User: The target is the ribonuclease VapC from Pseudomonadota, with this sequence: MLRYMLDTNICIALLKGRAQKLQNRCNEEAAGLCISSITLYELQTGVEKSRMRVKSQALLHALLANLPVTGFDEAAAVHSGEIRGHLEKQGTPIGPCDTLIAGHARSTGLIIVTDNEKEFRRVDGLIVENWLRV
The starting binder is this nanobody: QVQLVESGGGLVQAGGSLRLSCAASGFTGRILATAWYRQAPGKEREWVAAIYSYGGLTRYADSVKGRFTISRDNAKNTVYLQMNSLKPEDTAVYYCNVLTDGSGFETDEYWGQGTQVTVSA

Predicted structure:
Amino acid sequence: MLRYMLDTNICIALLKGRAQKLQNRCNEEAAGLCISSITLYELQTGVEKSRMRVKSQALLHALLANLPVTGFDEAAAVHSGEIRGHLEKQGTPIGPCDTLIAGHARSTGLIIVTDNEKEFRRVDGLIVENWLRV
Amino acid sequence: QVQLVESGGGLVQAGGSLRLSCAASGFTGRILATAWYRQAPGKEREWVAAIYSYGGLTRYADSVKGRFTISRDNAKNTVYLQMNSLKPEDTAVYYCNVLTDGSGFETDEYWGQGTQVTVSA
């Protein structure tokens, strides 16, 4: 049963190998982890911009072998639109892709794992954890 | 023991075609990507094309798009580079490059010994 959705920055930390405690926690929770297809889109964008495209693509594929990708669907889109509209009306927007990821996590009842707690906690009905903080 | 064997190189007239093969054996990790690189005398090795295990995704350098096609035969564990409309500028030693799973989120990299392609005017 999926329980946690990792945001893009957490995935980048895993790819760079700089967070042993993060990797250990991900191994402990492995059966419950996923990423949004929006995160895949962001990671693929990074691959396309990389000077080491072949190696960067292979690293992304190694990550995906251990992290299921959840498709961004109609329910995710409705939640994301509500979040964006609400936050813009309040004058406290968050990044466009973060908005999509937040709506995706909320629409599926998943806990978002991020190092950007300040922004994600602006989203009502979203449980936020940070696995990089001591 | 890991081995990569390139074949299919040779001499061909401009406008002609060749098909290169990269046969892989002895790998214990998953193959994530196979790529072709080439190196002309006095120049740096340059990337040509890649095929990835994920979704069969393919990529090409701008200089070869529309002329070269990379493909894989999983039953033979072999990757092919079909080279059409060859130009003298395509003259180089062509190298096969394989990336596999490594420890953690790292990859291991392997190179073949290369096969010569010579395109005459």
């Amino acid at each position: 049963m999926l329980r946690y959705m990792l945001d893009t920055n957490i995935c980048i930390a895993l790819l760079k190998g700089r967070a042993q405690k993060l990797q250990n926690r991900c191994n402990e929770e492995a059966a419950g982890l996923c990423i949004s297809s929006i995160t895949l889109y962001e990671l693929q964008t990074g691959v396309e911009k990389s000077r080491m495209r072949v190696k960067s693509q292979a690293l992304l594929h190694a990550l995906l072998a251990n992290l299921p990708v959840t498709g961004f669907d109609e329910a995710a889109a409705v939640h994301s639109g509500e979040i964006r509209g609400h936050l813009e009306k309040q004058g406290t927007p968050i990044g466009p892709c973060d908005t999509l990821i937040a709506g995706h996590a909320r629409s599926t009842g998943l806990i978002i794992v991020t190092d950007n707690e300040k922004e994600f906690r602006r989203v009502d009905g979203l449980i936020v954890e940070n696995w990089l903080r001591v | 023991q890991v081995q990569l064997v390139e074949s299919g190189g040779g001499l061909v007239q401009a406008g002609g075609s060749l098909r290169l093969s990269c046969a892989a054996s002895g790998f214990t990790g998953r193959i994530l990507a196979t790529a072709w690189y080439r190196q002309a005398p006095g120049k740096e090795r340059e990337w040509v094309a890649a095929i990835y295990s994920y979704g069969g995704l393919t990529r090409y350098a701008d200089s070869v798009k529309g002329r070269f096609t990379i493909s894989r035969d999983n039953a033979k564990n072999t990757v092919y580079l079909q080279m059409n409309s060859l130009k003298p500028e395509d003259t180089a030693v062509y190298y096969c490059n394989v990336l596999t799973d490594g420890s953690g989120f790292e990859t291991d990299e392997y190179w073949g010994q290369g096969t010569q392609v010579t395109v005459s005017a």
Where does it sit?

Expert: On a helical surface, mainly the target's stretch from Arg53 to Ala65, with Leu14, Gln23 and Glu48 nearby. Structures and binding outcomes here are all computed, not measured. Numbering runs sequentially along each chain, without an antibody scheme. Mutations are always in the binder, and each variant is compared with the baseline, the best design so far.

User: In CDR3, Phe105 rests against target Leu14, Gln23 and Leu63. Which direction does binding move with phenylalanine 105 to leucine?

Expert: Downward, in the prediction, so the starting design stays the baseline. No reliable pose emerges. The smaller leucine may fill this largely hydrophobic patch less well in this loop.

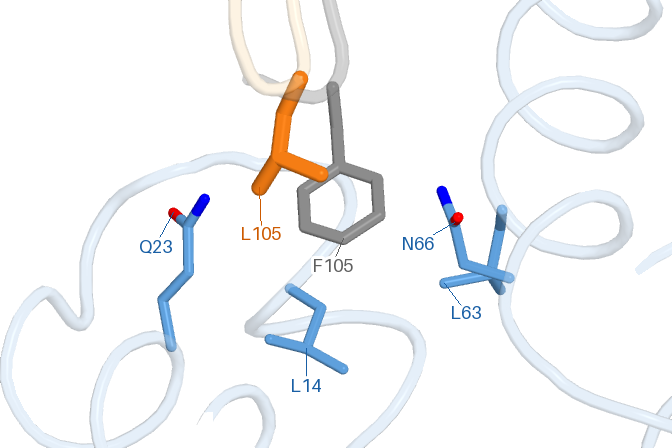
Phenylalanine 105 to leucine, laid onto the earlier pose near target Leu14, Gln23 and Leu63, with the old side chain gray, the new one orange and target residues blue. In every panel, a dashed line is a polar contact in that particular model; the text goes by what most predictions agree on, which may be fewer bonds.

User: Leu32 in CDR1 contacts target Ala58 and Ala62, while Gly104 in CDR3 grazes target Gln23. Do leucine 32 to glycine and glycine 104 to tyrosine make the binder stickier?

Expert: No, it is predicted to be less sticky, and both are dropped. Its placement is uncertain. Lost hydrophobic cover over the alanines or added bulk in CDR3 could be responsible.

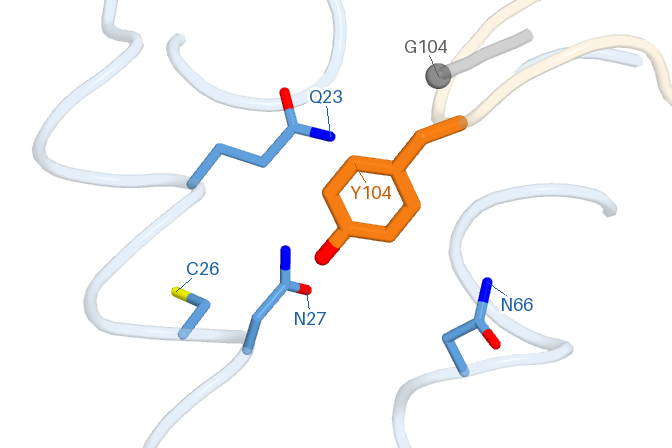
Glycine 104 to tyrosine, laid onto the earlier pose near target Gln23, Asn27 and Asn66.

User: In CDR3, Asp101 brushes target Ala62, and Glu109 forms a salt bridge with target Lys55. How do aspartate 101 to proline and glutamate 109 to leucine change affinity?

Expert: They probably lower it, so neither is kept. The model finds no convincing pose. Proline restricts the backbone and leucine cannot pair with a charge, but their effects cannot be separated here.

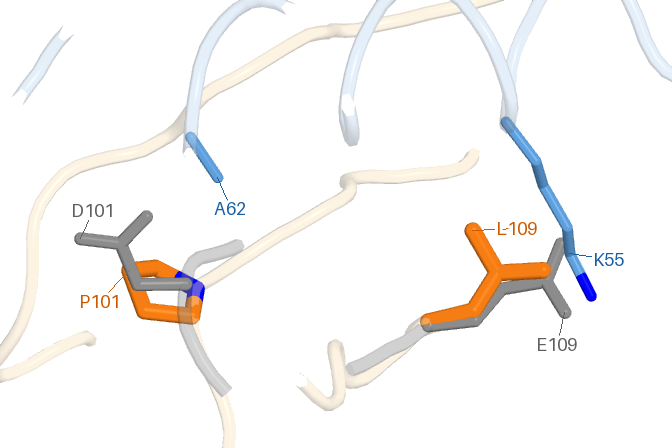
Aspartate 101 to proline and glutamate 109 to leucine, laid onto the earlier pose with target Lys55 and Ala62.

User: Gly55 in CDR2 has no stable target contact. Explain whether the glycine 55 to aspartate variant gains or loses affinity.

Expert: It gains a great deal of predicted affinity and becomes the baseline. Asp55 only skims target His61. Elsewhere, binder Phe105 picks up target Ala62, and binder Leu99 loses target Ala58. These small shifts hardly explain the gain, though aspartate might steady the CDR2 turn.

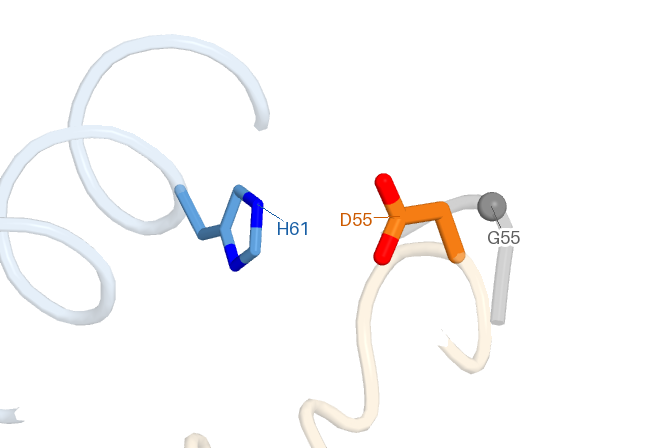
Glycine 55 to aspartate, with target His61.

User: Thr107 in CDR3 lies against target Leu59. Evaluate the effect of threonine 107 to isoleucine.

Expert: Predicted affinity increases, and Ile107 joins Asp55 in the baseline. It touches both Ala58 and Leu59 of the target, a nonpolar surface that plausibly prefers hydrocarbon to threonine's hydroxyl. The salt bridge from binder Glu109 to target Lys55 reappears, while binder Phe105 lets go of target Ala62.

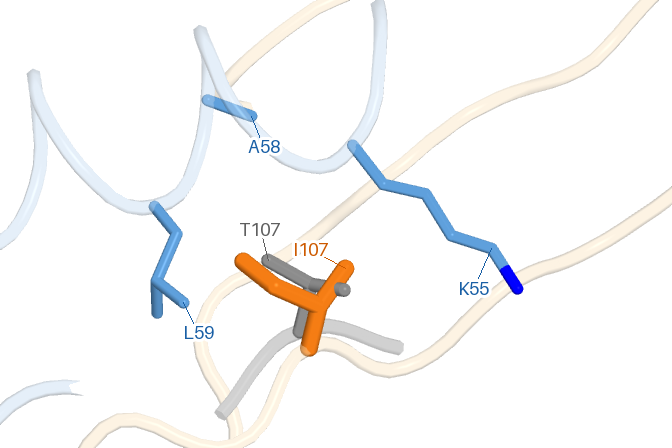
Threonine 107 to isoleucine, with target Lys55, Ala58 and Leu59.

User: In this baseline, Phe105 still meets target Leu14, Gln23 and Leu63. Which direction does binding move with phenylalanine 105 to leucine now?

Expert: Sharply downward, as modelled, so the baseline stands. The binder adopts a different pose, with Leu105 against target Ile12. With the rest of the loop as it is, the ring seems to help hold the original arrangement.

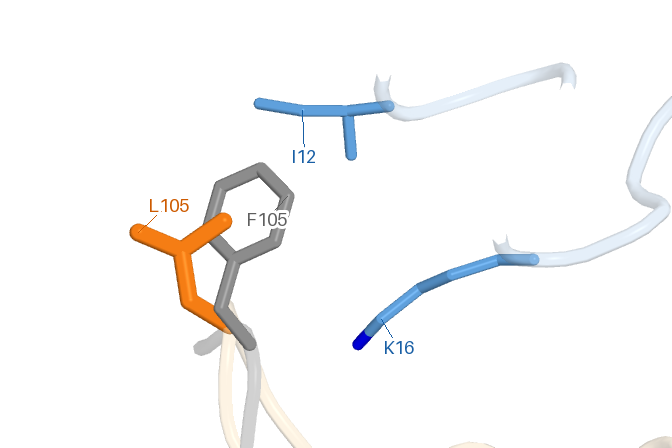
Phenylalanine 105 to leucine, with the old binder laid onto the new pose near target Ile12 and Lys16.

User: Tyr54 in CDR2 leans on target His61 and Leu64. Does tyrosine 54 to glycine make the binder stickier?

Expert: No, far less sticky by prediction, and Tyr54 stays. No dependable pose remains. Glycine removes the whole side chain, presumably uncovering both target residues and loosening the loop.

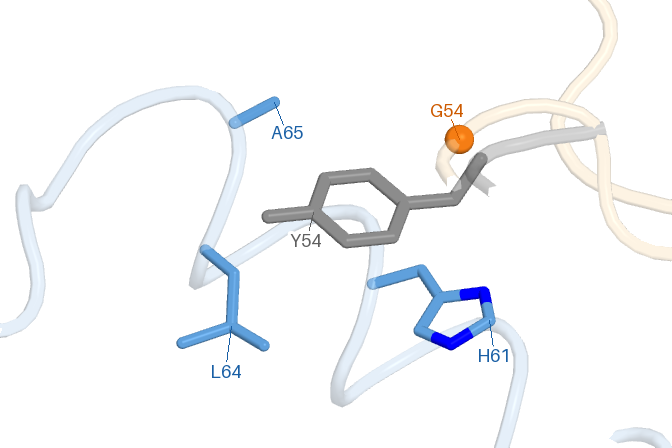
Tyrosine 54 to glycine, with target His61, Leu64 and Ala65.

User: Tyr52, also in CDR2, spans target Val54, Gln57 and His61. How does tyrosine 52 to histidine change affinity?

Expert: It probably lowers it greatly, so the mutation is discarded. The complex cannot be placed with confidence. Histidine's smaller, more polar ring is likely a poor cover for this stretch of helix.

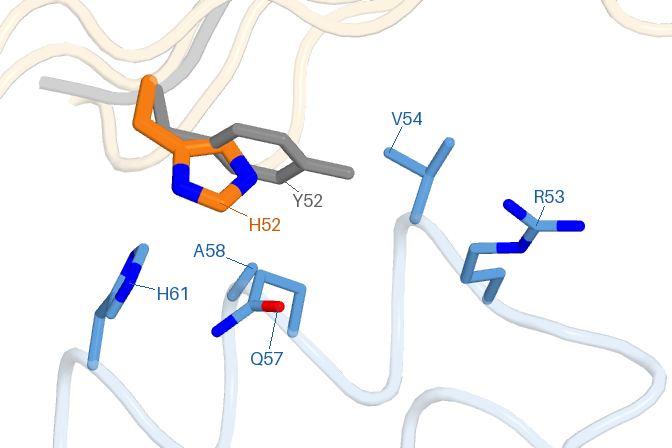
Tyrosine 52 to histidine, laid onto the earlier pose near target Val54, Gln57 and His61.

User: Gly104 now lightly touches target Leu14 and Gly17. Explain whether the glycine 104 to isoleucine variant gains or loses affinity.

Expert: Neither; predicted affinity is conserved, and the baseline keeps glycine. Ile104 only brushes target Gln23 and Asn27, while binder Leu99 regains target Ala58. There appears to be room here, but little for a hydrophobic side chain to grip.

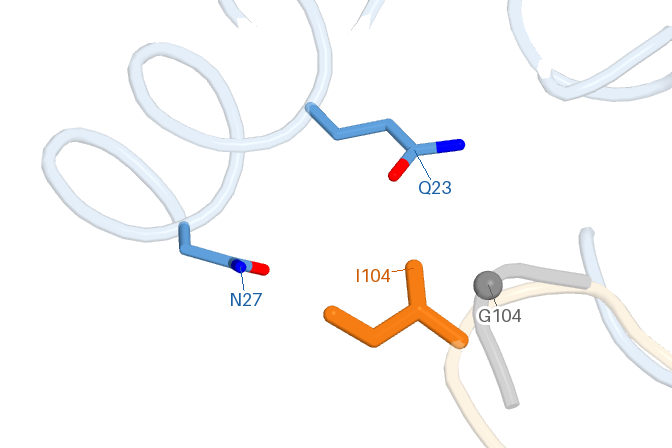
Glycine 104 to isoleucine, with target Gln23 and Asn27.

User: In CDR1, Arg30 grazes target Ala62 and Ala65, and Leu32 sits on target Ala58. Evaluate arginine 30 to phenylalanine together with leucine 32 to glutamate.

Expert: Computed affinity decreases steeply, with no trustworthy pose, and both are dropped. Burying glutamate's charge against an alanine would be costly, although the new phenylalanine could also contribute.

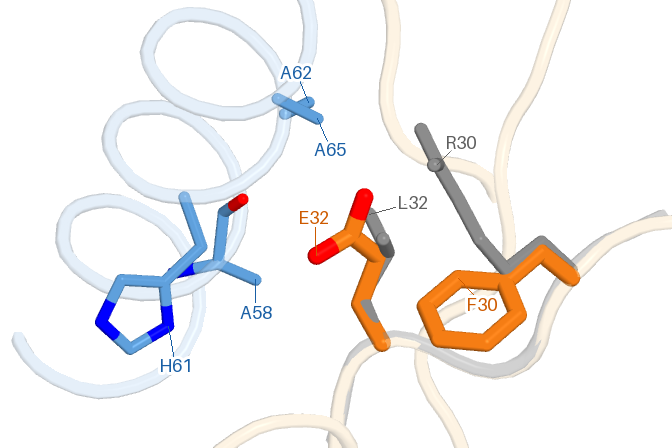
Leucine 32 to glutamate and arginine 30 to phenylalanine, laid onto the earlier pose near target Ala58, Ala62 and Ala65.

User: Back to Tyr52, on target Val54, Gln57 and His61. Which direction does binding move with tyrosine 52 to phenylalanine?

Expert: Nowhere; the prediction stays flat, and tyrosine is retained. Phe52 keeps all those contacts. Binder Ala50 adds target Val54, and binder Phe105 trades target Gln23 for Ala62. Taken with the histidine variant, this suggests that the large, nonpolar ring matters and the hydroxyl is dispensable.

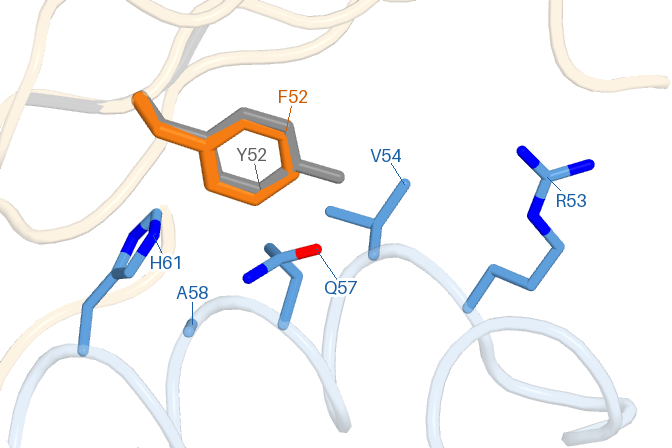
Tyrosine 52 to phenylalanine, with target Val54, Gln57 and His61.

User: Leu99 in CDR3 nestles against target Val54 and Lys55. Does leucine 99 to alanine make the binder stickier?

Expert: No, it is expected to be much less sticky, so Leu99 stays. The model settles on no clear pose. Alanine probably leaves a gap beside the target's valine and the hydrocarbon stem of its lysine.

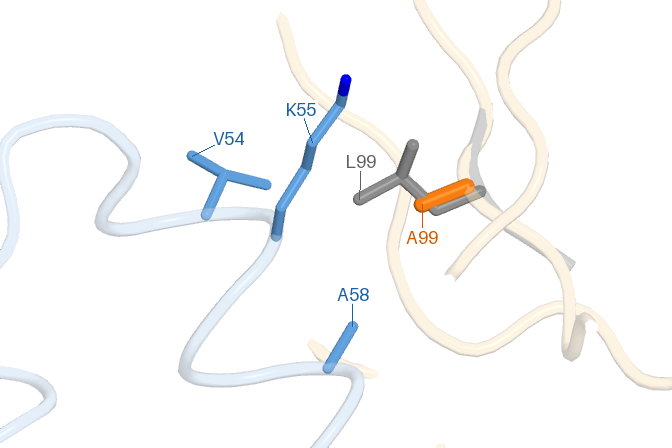
Leucine 99 to alanine, laid onto the earlier pose near target Val54, Lys55 and Ala58.

User: Glu109 both lies against target Lys55 and pairs with its charge. How does glutamate 109 to aspartate change affinity?

Expert: It probably leaves it unchanged, and the baseline keeps glutamate. The shorter Asp109 holds no lasting contact, but binder Ile107, Ala50 and Phe105 pick up target Lys55, Val54 and Ala62, respectively. The salt bridge looks dispensable, at least when the negative charge remains and other contacts may compensate.

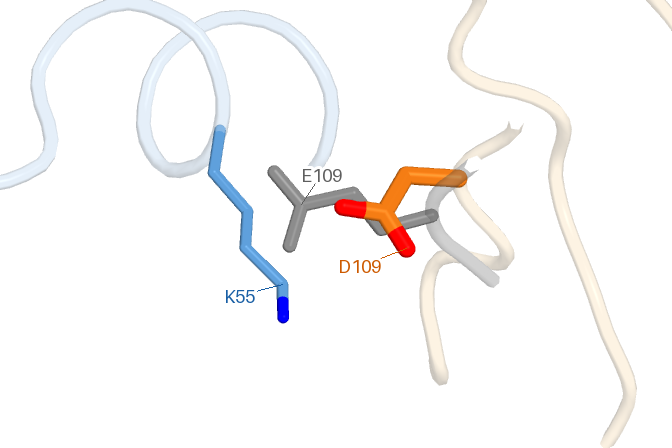
Glutamate 109 to aspartate, with target Lys55.

User: Tyr54 covers target His61 and Leu64, and Leu99 meets target Val54 and Lys55. Explain whether tyrosine 54 to leucine with leucine 99 to valine gains or loses affinity.

Expert: It loses much of its predicted affinity, and neither is kept. Binder Leu54 reaches only target His61, binder Val99 contacts target Ala58 in place of its former partners, and binder Phe105 adds target Asn66. Both replacements are hydrophobic but smaller, so lost reach at either or both is a plausible cause.

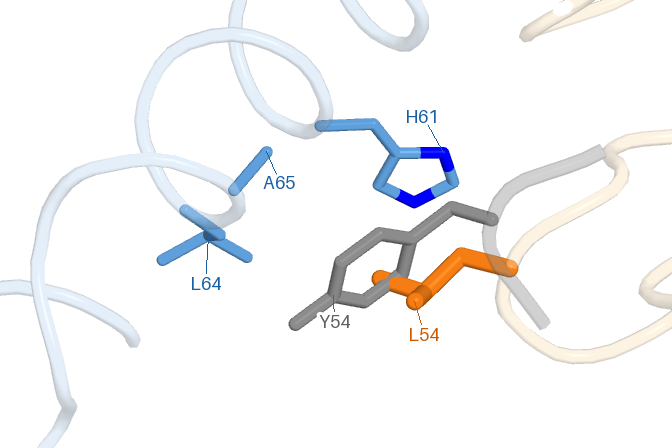
Tyrosine 54 to leucine, with target His61, Leu64 and Ala65.

User: Phe105 contacts target Leu14, Gln23 and Leu63, while its neighbor Glu106 has no regular target partner. Evaluate phenylalanine 105 to leucine together with glutamate 106 to lysine.

Expert: Predicted affinity increases, and both enter the baseline. Leu105 fits against target Leu14, Ala62 and Leu63, a wholly nonpolar set, while Lys106 makes no persistent contact. Leu105 alone fares far worse on the same baseline, so Lys106 makes the difference in that setting, perhaps through loop shape or overall charge. The contacts do not reveal how, and Lys106 is untested on its own.

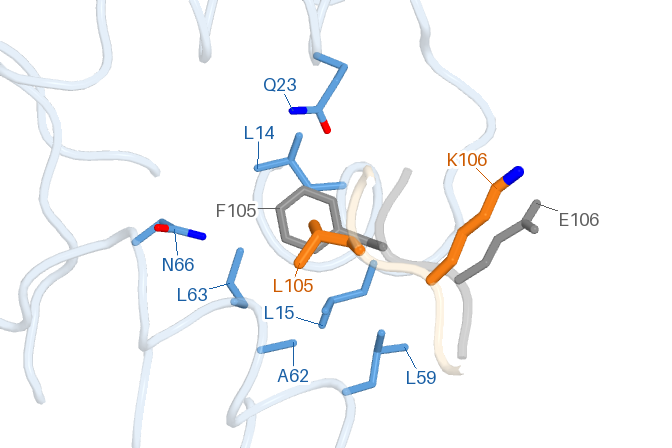
Phenylalanine 105 to leucine and glutamate 106 to lysine, with target Leu14, Gln23, Ala62 and Leu63.

User: Ser103 in CDR3 makes no consistent contact with the target. Which direction does binding move with serine 103 to proline?

Expert: It stays flat in the prediction, so serine remains. Pro103 also stays clear of the target, and the loop apparently tolerates its rigidity here.

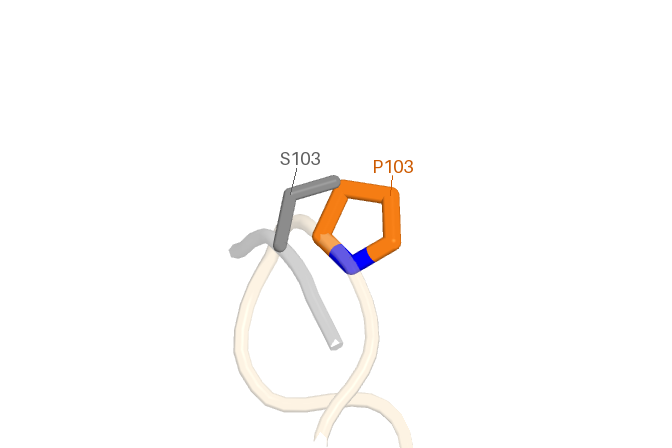
Serine 103 to proline, with no target residue close enough to draw.

User: Arg30 just reaches target Ala65, and Asp101 just reaches target Ala62. Do arginine 30 to proline and aspartate 101 to leucine make the binder stickier?

Expert: No, about equally sticky as modelled, and neither is carried forward. Pro30 has no firm contact, Leu101 still only grazes target Ala62, and binder Leu105 loses target Leu14. Both mutated positions seem peripheral, though opposing effects could cancel.

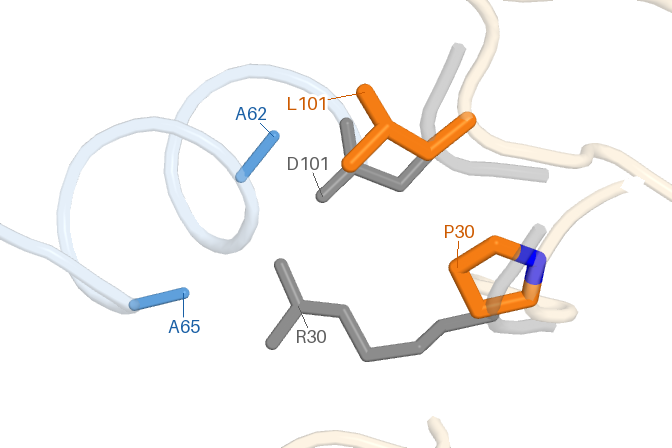
Aspartate 101 to leucine and arginine 30 to proline, with target Ala62 and Ala65.

User: Ser53 in CDR2 has no settled target contact. How does serine 53 to threonine change affinity?

Expert: It probably leaves it unchanged, and the baseline holds. Thr53 does not engage the target either, so its extra methyl group likely has nothing to bury against.

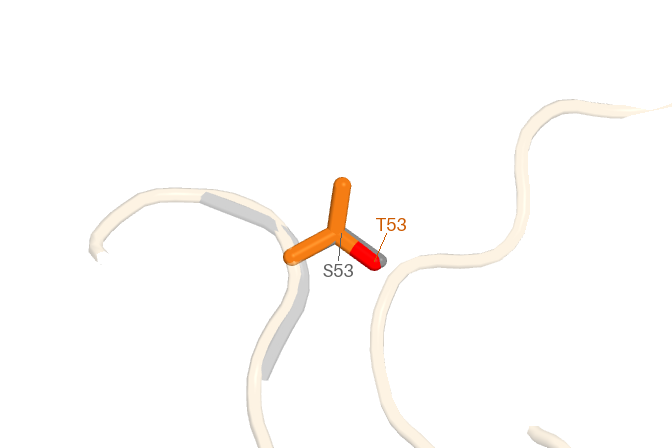
Serine 53 to threonine, with no target residue near enough to show.

User: Which design is best overall?

Expert: The one carrying glycine 55 to aspartate, phenylalanine 105 to leucine, glutamate 106 to lysine and threonine 107 to isoleucine. It is predicted to bind far better than the start, with a confidently modelled interface. Its sequence is: QVQLVESGGGLVQAGGSLRLSCAASGFTGRILATAWYRQAPGKEREWVAAIYSYDGLTRYADSVKGRFTISRDNAKNTVYLQMNSLKPEDTAVYYCNVLTDGSGLKIDEYWGQGTQVTVSA

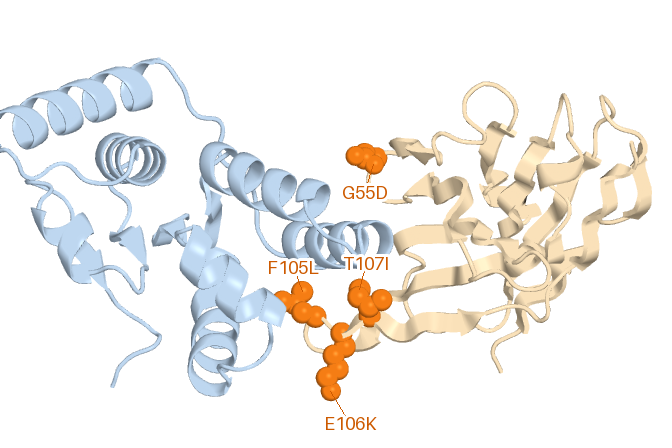
The whole final complex, with the target pale blue, the binder pale orange and side chains that differ from the start as orange spheres.

User: What does this target want from a binder?

Expert: The predictions favor broad hydrophobic cover along its helix from Val54 to Leu64. In the binder's CDR2, that means tyrosine or phenylalanine at 52, over target Val54, Gln57 and His61, and tyrosine at 54, over target His61 and Leu64. In CDR3, it means leucine at 99, against target Val54, Lys55 and Ala58, and isoleucine at 107, against target Ala58 and Leu59. Binder position 105 covers target Leu14 and Leu63, with leucine favored only alongside Lys106. Binder Asp55 is strongly favored despite minimal contact.

Binder Leu32 on target Ala58 looks worth keeping, though it changes only in paired mutations. Binder Ala35 and Trp47 on target Val54 are untested, as is binder Arg59, which pairs with target Glu48 but sits near the like charge of target Arg53. Either acidic residue serves at binder position 109, and the changes tried at 53 and 103 offer little.

The predictions argue against histidine at binder position 52, stripping down the side chains at 54 or 99, and, less certainly, putting glycine or a negative charge at 32.